# A Minibinder for a Cupin Domain: Matching Side Chains to a Mixed Surface

Suppose one small protein must cover greasy loops, charged side chains of both signs and a polar tail, all in a single footprint. That is the problem posed by our target, a cupin domain-containing protein from Bacteroidota. A nonpolar side chain gains by burying itself against the greasy part but does nothing for a charge, while a charged one needs a partner of opposite sign, or water. The binder has to place each kind where it fits.

Target sequence: MHNKASIILGTNKKSVKTKNSEYVFHISSSDTGGEISLYEAIFNKIGKNKNLHYHKVLTETFTVLEGEFYFNLDKEKLILKKNDSIVIPPLIIHGFRAKVPNSKLLIGFTDSPNRDDFFIGLSQIVNGELILNKAEINQFYNKYDQYQINE

Starting binder, 92 residues: MKIEEAEKKLEKLFDKYLKEFLEIVEKYKNDKKKAKKKANELANKVLKAEIKIIKESGLNKEEAKEVFIRTGKMNDKFADLMAFVYKDEEEK

Folding the sequences together gives this model.
Amino acid sequence: MHNKASIILGTNKKSVKTKNSEYVFHISSSDTGGEISLYEAIFNKIGKNKNLHYHKVLTETFTVLEGEFYFNLDKEKLILKKNDSIVIPPLIIHGFRAKVPNSKLLIGFTDSPNRDDFFIGLSQIVNGELILNKAEINQFYNKYDQYQINE
Amino acid sequence: MKIEEAEKKLEKLFDKYLKEFLEIVEKYKNDKKKAKKKANELANKVLKAEIKIIKESGLNKEEAKEVFIRTGKMNDKFADLMAFVYKDEEEK
């Protein structure tokens, strides 16, 4: 039973890095039992991959903190700019990529236990520290309520 | 009744696509690259059809979650079959 507020000071936040990205854990899933988590994604380069996917349970939110992002939302293509937000409920196919270098995106999740482990595992896969074939990568995504569309 | 109805529709969907998957494996047993391509196309088709079934069911969030729990074994079976198609990549 947790009866008090949690304080996560800016100097104590952890992050995971890849060659071209960083994910800063503003509110870790472990801080809230997975009810809410909040990550800042920093992309050094223009994104090339849409990464189309959907979720079955969680709701995902995005707010652009810096730069610009392309978003795909089912069949629509959007450009979101600084301070624009989008809320994505379950069963909505979506993807995003940085439109300009050094873009920052605040990513929120509800109902996503172990979301910290998702970003840790993703960075390990991208960094080549964990070598998985395509089916195993999809199994990894599915473990965290993420269902990839291969297009 | 909505939950059971949606569950049965998903069961029929997965049975149909399991049959199609086995046909792909047999037809392309000597062309692993093409077998993988066709299996990926099938996997995307299954995922989109699953979404359509649930969206058209009228289920609320908790009911949809229950259906996904009940049909999770069928999803696991599909994931295992996909892993089998990609197994040969490890043996190079």

On the target, Tyr54, Val57, Leu91, Ile92 and Ile93 formed the greasy loop surface, with Lys56 and Asp111 supplying charge close by. Lys134, Ala135, Glu136 and Gln139 lay on a helix, and Tyr147 to Asn150 near the chain's end.

The binder met this surface with its helices 2 and 3. On helix 2, its Ile51 packed against Tyr54, Leu91 and Ile93, while its Glu50 formed a salt bridge with the target's Lys56. On helix 3, its Lys61 paired with Asp111, and its Tyr86 lay against Lys134 and Ala135.

Every structure and every outcome in this talk came from computation; no binding has been measured. Each candidate was compared with the incumbent, the best design so far, which at first was the starting binder.

## K65Y

The first candidate carried one swap on helix 3, K65Y, and its predicted affinity fell, so the incumbent stayed. Lys65 had rested against the target's Val57, and Tyr65 did the same. The binder's Lys61 even picked up a hydrogen bond to the backbone of Val57. The contacts therefore don't explain the fall, a useful warning that an extra bond in a model need not mean a better design.

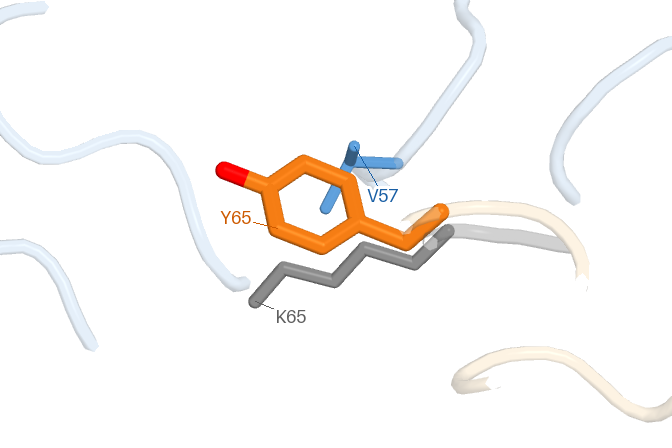
Close-up of K65Y, with the old side chain in gray, the new one in orange and the target's Val57 in blue. Here and below, any dashes link polar atoms that lie close in one sampled model; the text counts only contacts that most of the models share.

## I51W

Next came I51W, in the middle of helix 2. Predicted affinity fell by a large margin, and the incumbent kept its isoleucine. Ile51 had been packed among the target's Tyr54, Leu91 and Ile93. With tryptophan there, the model gave no trustworthy placement, so the new contacts can't be read. Tryptophan is greasy too, so size is the likelier problem: the space that held isoleucine was probably too small for it.

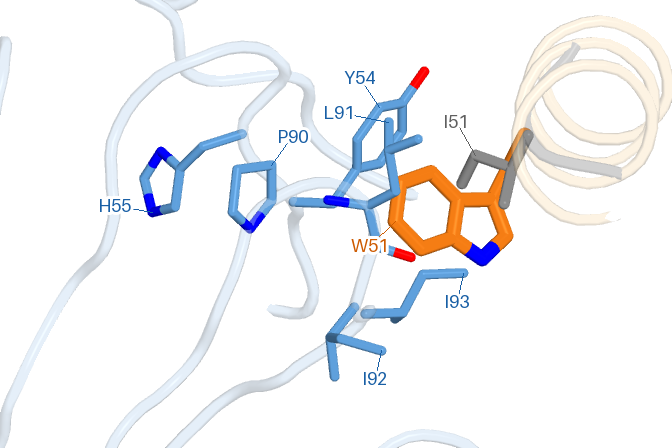
Close-up of I51W, the variant laid onto the earlier design's pose, with the target's Tyr54, His55 and Pro90 to Ile93.

## A79N and D80M

This candidate made two neighboring swaps on helix 3, A79N and D80M. Predicted affinity held level, and the incumbent was retained. Ala79 and Asp80 had both made only marginal contact with the target's Gln139. Asn79 now formed a hydrogen bond with Asn142, while Met80 found no lasting partner. Elsewhere, the binder's Leu47 lost its packing on Ile149 and its Tyr86 lost Ala135. Perhaps the new polar contact was offset by those losses, though the paired swaps can't be separated.

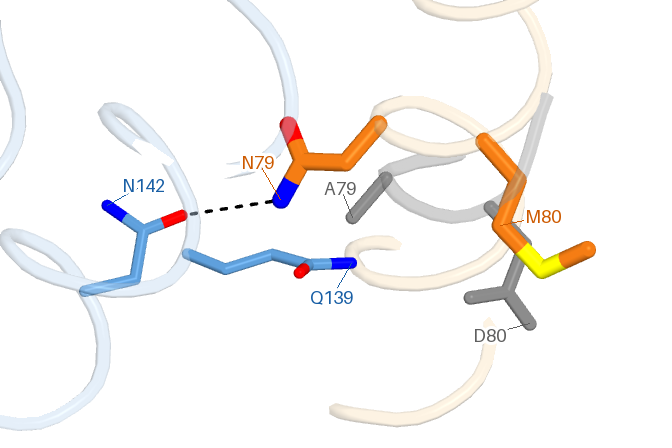
Close-up of A79N and D80M, with the target's Gln139 and Asn142.

## N44D and Y86K

Two distant positions changed here: N44D on helix 2 and Y86K on helix 3. Predicted affinity dropped steeply, and neither swap was carried forward. Asn44 had packed on the target's Ile149 and Asn150, with a hydrogen bond to the backbone of Asn150; Tyr86 had covered Lys134 and Ala135. Neither replacement could be placed with confidence. One plausible factor is charge, since Lys86 would bring a positive group towards the positive Lys134. The pairing leaves open how much either swap contributed.

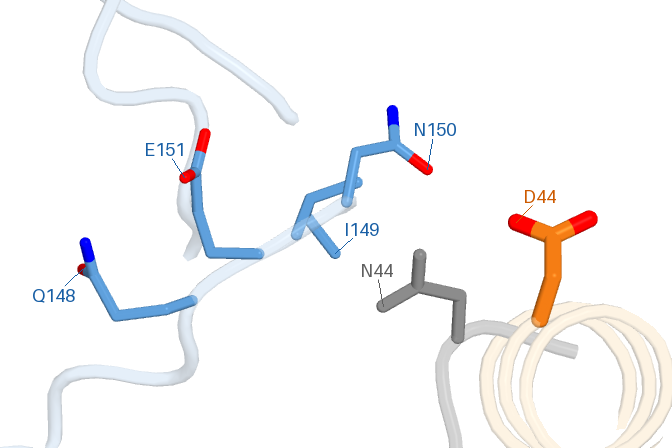
Close-up of N44D, with the target's Gln148, Ile149, Asn150 and Glu151.

## F68Y and A83L

The next candidate combined F68Y and A83L, both on helix 3. Its predicted affinity rose, and it became the incumbent with both swaps in place. Phe68 had packed on the target's Lys56 and Leu91, and Tyr68 kept only Lys56. Ala83 had scarcely reached the target, whereas Leu83 packed on Ala135, Glu136 and Gln139. The larger nonpolar side chain probably helped by covering more of that helix, but this candidate alone couldn't divide the credit.

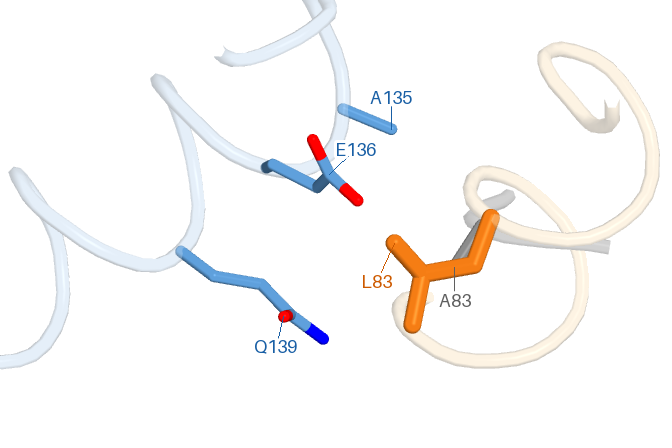
Close-up of A83L, with the target's Ala135, Glu136 and Gln139.

## N40D

A single swap followed on helix 2, N40D. Predicted affinity rose again, and Asp40 joined the incumbent. Asn40 had packed on the target's Asn150. Asp40 kept that contact and added a salt bridge with Lys134, while the binder's neighboring Asn44 gained a further hydrogen bond to Asn150. The likely reason is simple: a negative side chain now faced a positive one. Because nothing else was altered, the predicted gain belongs to this swap.

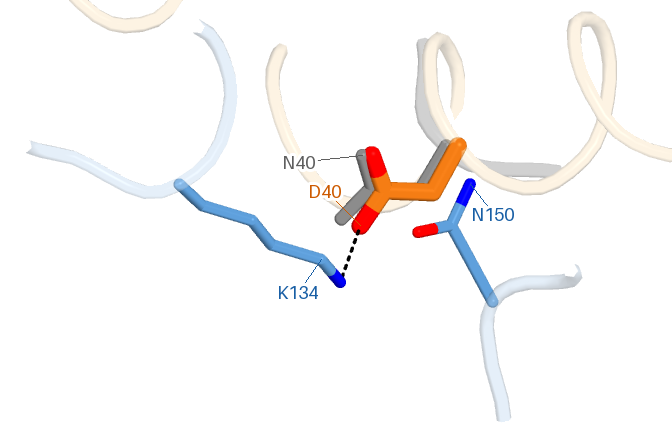
Close-up of N40D, with the target's Lys134 and Asn150.

## Y68F and E91D

Here Y68F restored the original phenylalanine on helix 3, alongside E91D in the loop at the binder's end. Predicted affinity was essentially unchanged, so the incumbent kept Tyr68 and Glu91. Phe68 recovered its packing on the target's Leu91 as well as Lys56, while residue 91 had no lasting contact in either form. Asn44's newer hydrogen bond to Asn150 disappeared. Since undoing F68Y cost nothing visible, A83L looks the likelier source of the earlier gain, though E91D clouds the test.

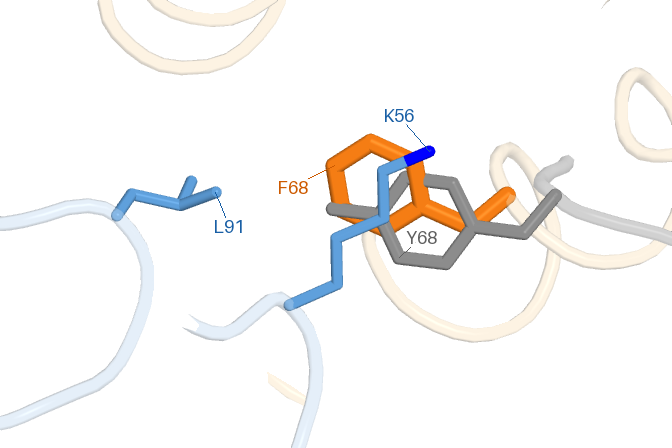
Close-up of Y68F, with the target's Lys56 and Leu91.

## A79Y and K87M

Position 79 came up again, this time as A79Y, together with K87M just beyond helix 3. Predicted affinity fell heavily, and the incumbent stood. Ala79 had been packing on the target's Gln139; Tyr79 packed on Asn142 instead. Lys87 had only grazed Asn133, and Met87 held no steady contact. Asn44 also lost its hydrogen bond to Asn150. Tyrosine's bulk may have disturbed the fit where the smaller asparagine had been tolerated, but K87M could have shared in the damage.

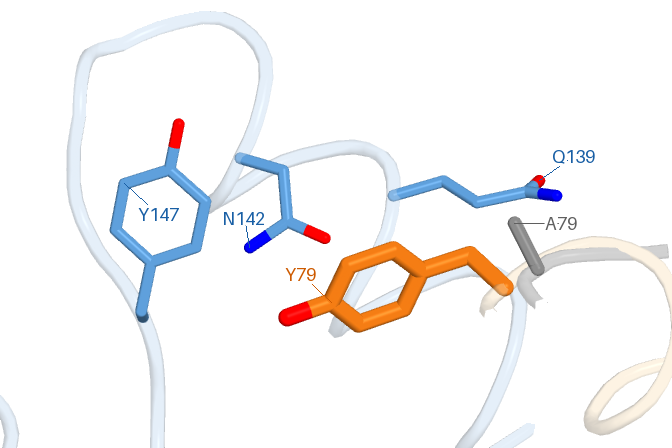
Close-up of A79Y, with the target's Gln139, Asn142 and Tyr147.

## K61W

The swap K61W changed one residue on helix 3, and predicted affinity collapsed. The incumbent kept Lys61, which packed on the target's Val57 and formed a salt bridge with Asp111. No reliable pose emerged for Trp61. Still, tryptophan carries no charge and can't replace that salt bridge, which probably accounts for at least part of the loss.

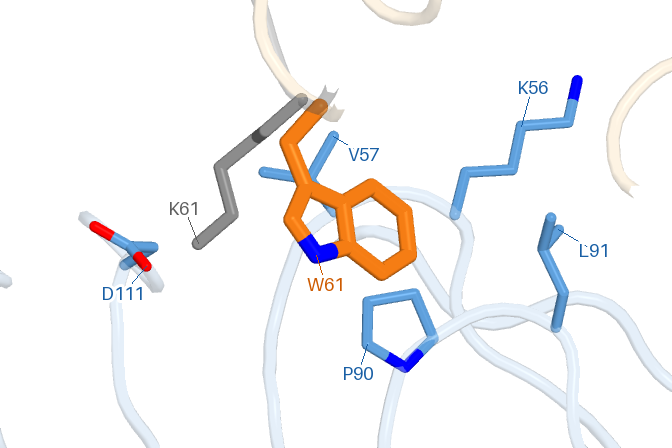
Close-up of K61W, the variant laid onto the earlier design's pose, with the target's Lys56, Val57, Pro90, Leu91 and Asp111.

## F21M and L47H

This candidate paired F21M on helix 1 with L47H on helix 2. Predicted affinity rose, and both swaps entered the incumbent. Residue 21 had no steady contact with the target before or after. Leu47 had packed on Tyr54 and Ile149; His47 held both, added Tyr147 and formed a hydrogen bond with Tyr54. Histidine is both aromatic and polar, which may suit a spot lined by two tyrosines. The contacts point to L47H, but F21M was never tested apart from it.

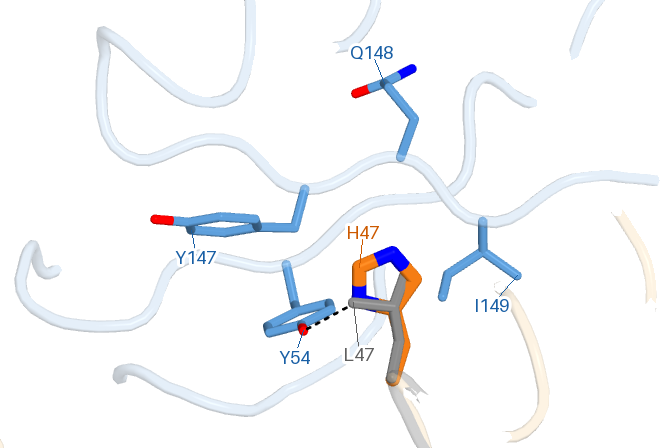
Close-up of L47H, with the target's Tyr54, Tyr147, Gln148 and Ile149.

## A64K

On helix 3, A64K produced no real change in predicted affinity, and the incumbent kept its alanine. Ala64 had made no lasting contact with the target, and Lys64 only skimmed Leu91. A long charged side chain had little to gain from a nonpolar neighbor, which fits the flat result.

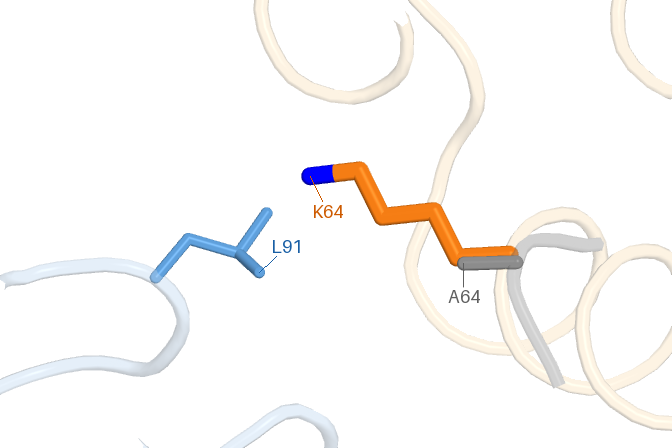
Close-up of A64K, with the target's Leu91.

## L42V and E90N

With L42V on helix 2 and E90N in the loop after helix 3, predicted affinity stayed where it was. The incumbent was left alone. Neither position touched the target steadily, before or after. Swaps that leave the interface as it was would be expected to matter little, unless they upset the binder's own fold.

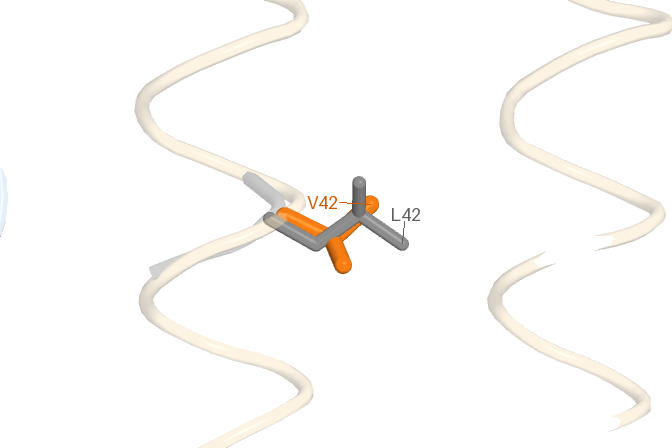
Close-up of L42V, with no target residue near enough to be drawn.

## I54F and Y86K

Y86K returned in new company, beside I54F on helix 2. Predicted affinity again fell far below the incumbent's, and both swaps were dropped. Phe54 still packed on the target's Leu91, as Ile54 had. Tyr86 had packed on Lys134 and Ala135, with its backbone hydrogen-bonded to Asn133; Lys86 kept only Lys134. Like charges repel, so lysine was probably a poor neighbor for Lys134. The binder's Lys48 also lost Ile93, and its Leu83 lost Gln139, so I54F may have contributed.

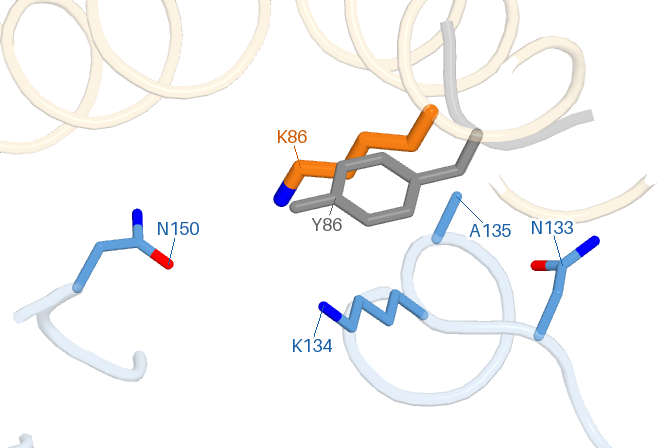
Close-up of Y86K, with the target's Asn133, Lys134, Ala135 and Asn150.

## F84E and Y86H

Position 86 now received histidine: Y86H, accompanied by F84E, both on helix 3. Predicted affinity was level with the incumbent's, which remained in place. His86 preserved everything Tyr86 had done, from the packing on the target's Lys134 and Ala135 to the backbone hydrogen bond with Asn133. Residue 84 met no target residue in either form. One aromatic ring apparently stood in for another.

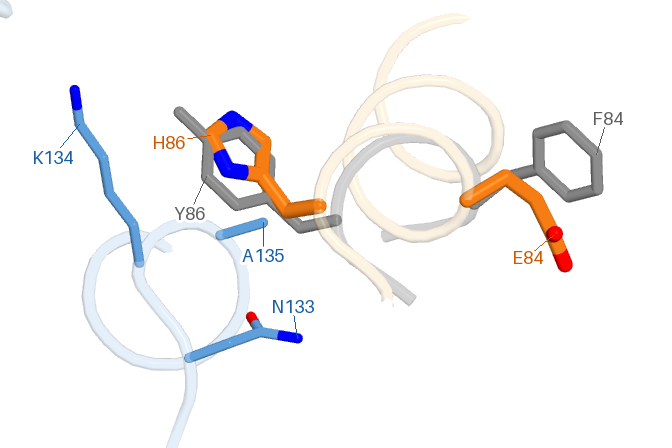
Close-up of Y86H and F84E, with the target's Asn133, Lys134 and Ala135.

## F14Y and I24V

Both swaps in this candidate, F14Y and I24V, sat on helix 1. Predicted affinity did not shift appreciably, and the incumbent carried on. None of the four side chains, old or new, had a steady contact with the target. The changes were also mild, each keeping much the same size and character.

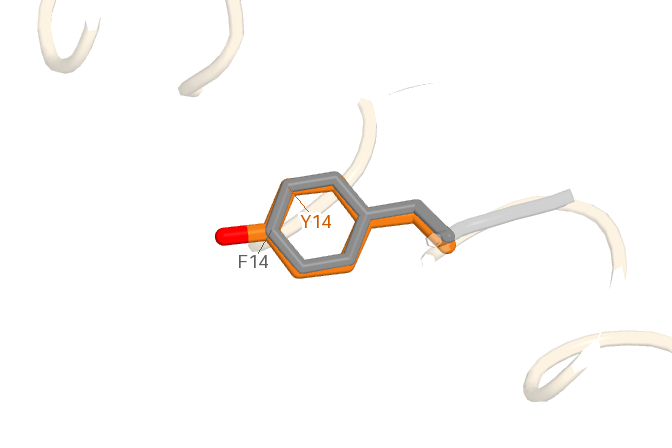
Close-up of F14Y, with no target residue near enough to be drawn.

## A49S and Y86H

Y86H appeared once more, now with A49S on helix 2. Predicted affinity matched the incumbent's, and neither swap was adopted. His86 again packed on the target's Lys134 and Ala135, this time without the backbone hydrogen bond to Asn133. Residue 49 stayed clear of the target throughout. The ring's packing seems to have mattered more here than that one bond.

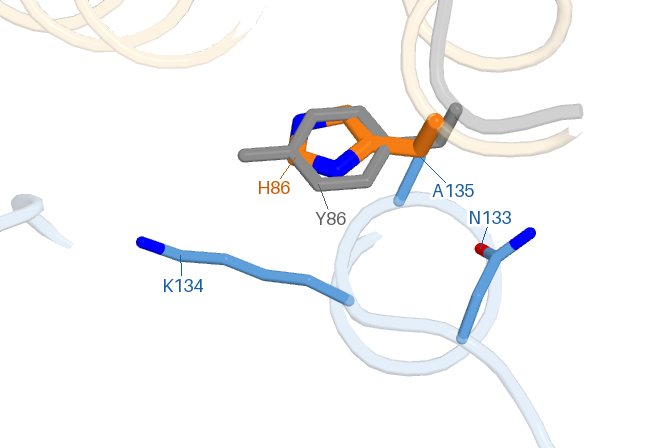
Close-up of Y86H, with the target's Asn133, Lys134 and Ala135.

## The design that came through

The overall best was the incumbent formed at F21M and L47H, which also carried F68Y, A83L and N40D. Its predicted affinity was far above that of the starting binder.

Final binder: MKIEEAEKKLEKLFDKYLKEMLEIVEKYKNDKKKAKKKADELANKVHKAEIKIIKESGLNKEEAKEVYIRTGKMNDKFADLMLFVYKDEEEK

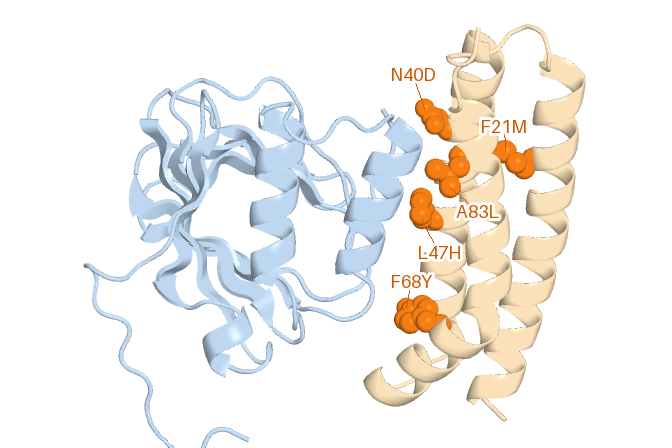
The whole final complex, with the target in pale blue, the binder in pale orange and the side chains that differ from the start as orange spheres.

## What this target wants from a binder

The predictions favor a binder that matches each patch in kind. Against the greasy loops, position 51 wanted a compact nonpolar side chain: isoleucine served and tryptophan did not. Next to it, histidine at 47 looked better than leucine beside Tyr54 and Tyr147, with the reservation that F21M came along.

Charge paid where it met its opposite. Aspartate at 40 faced Lys134, and lysine at 61 faced Asp111; both were supported by single swaps. Lysine at 65 was also preferred to tyrosine, for reasons the contacts didn't show. Glu50, paired with Lys56, was never varied, so its importance remains an assumption.

Along the target's helix, leucine at 83 probably earned its place by packing on Ala135, Glu136 and Gln139. Position 86 accepted tyrosine or histidine, while lysine there featured in two steep predicted falls, each time with a second swap. Position 68 took either phenylalanine or tyrosine.

What to avoid, then, is bulk in the snug spot at 51, loss of the charge at 61 and, more tentatively, lysine at 86 or tyrosine at 79. Swaps away from the interface mostly changed little. The predictions reward the right side chain in the right patch, and only an experiment could show whether the protein agrees.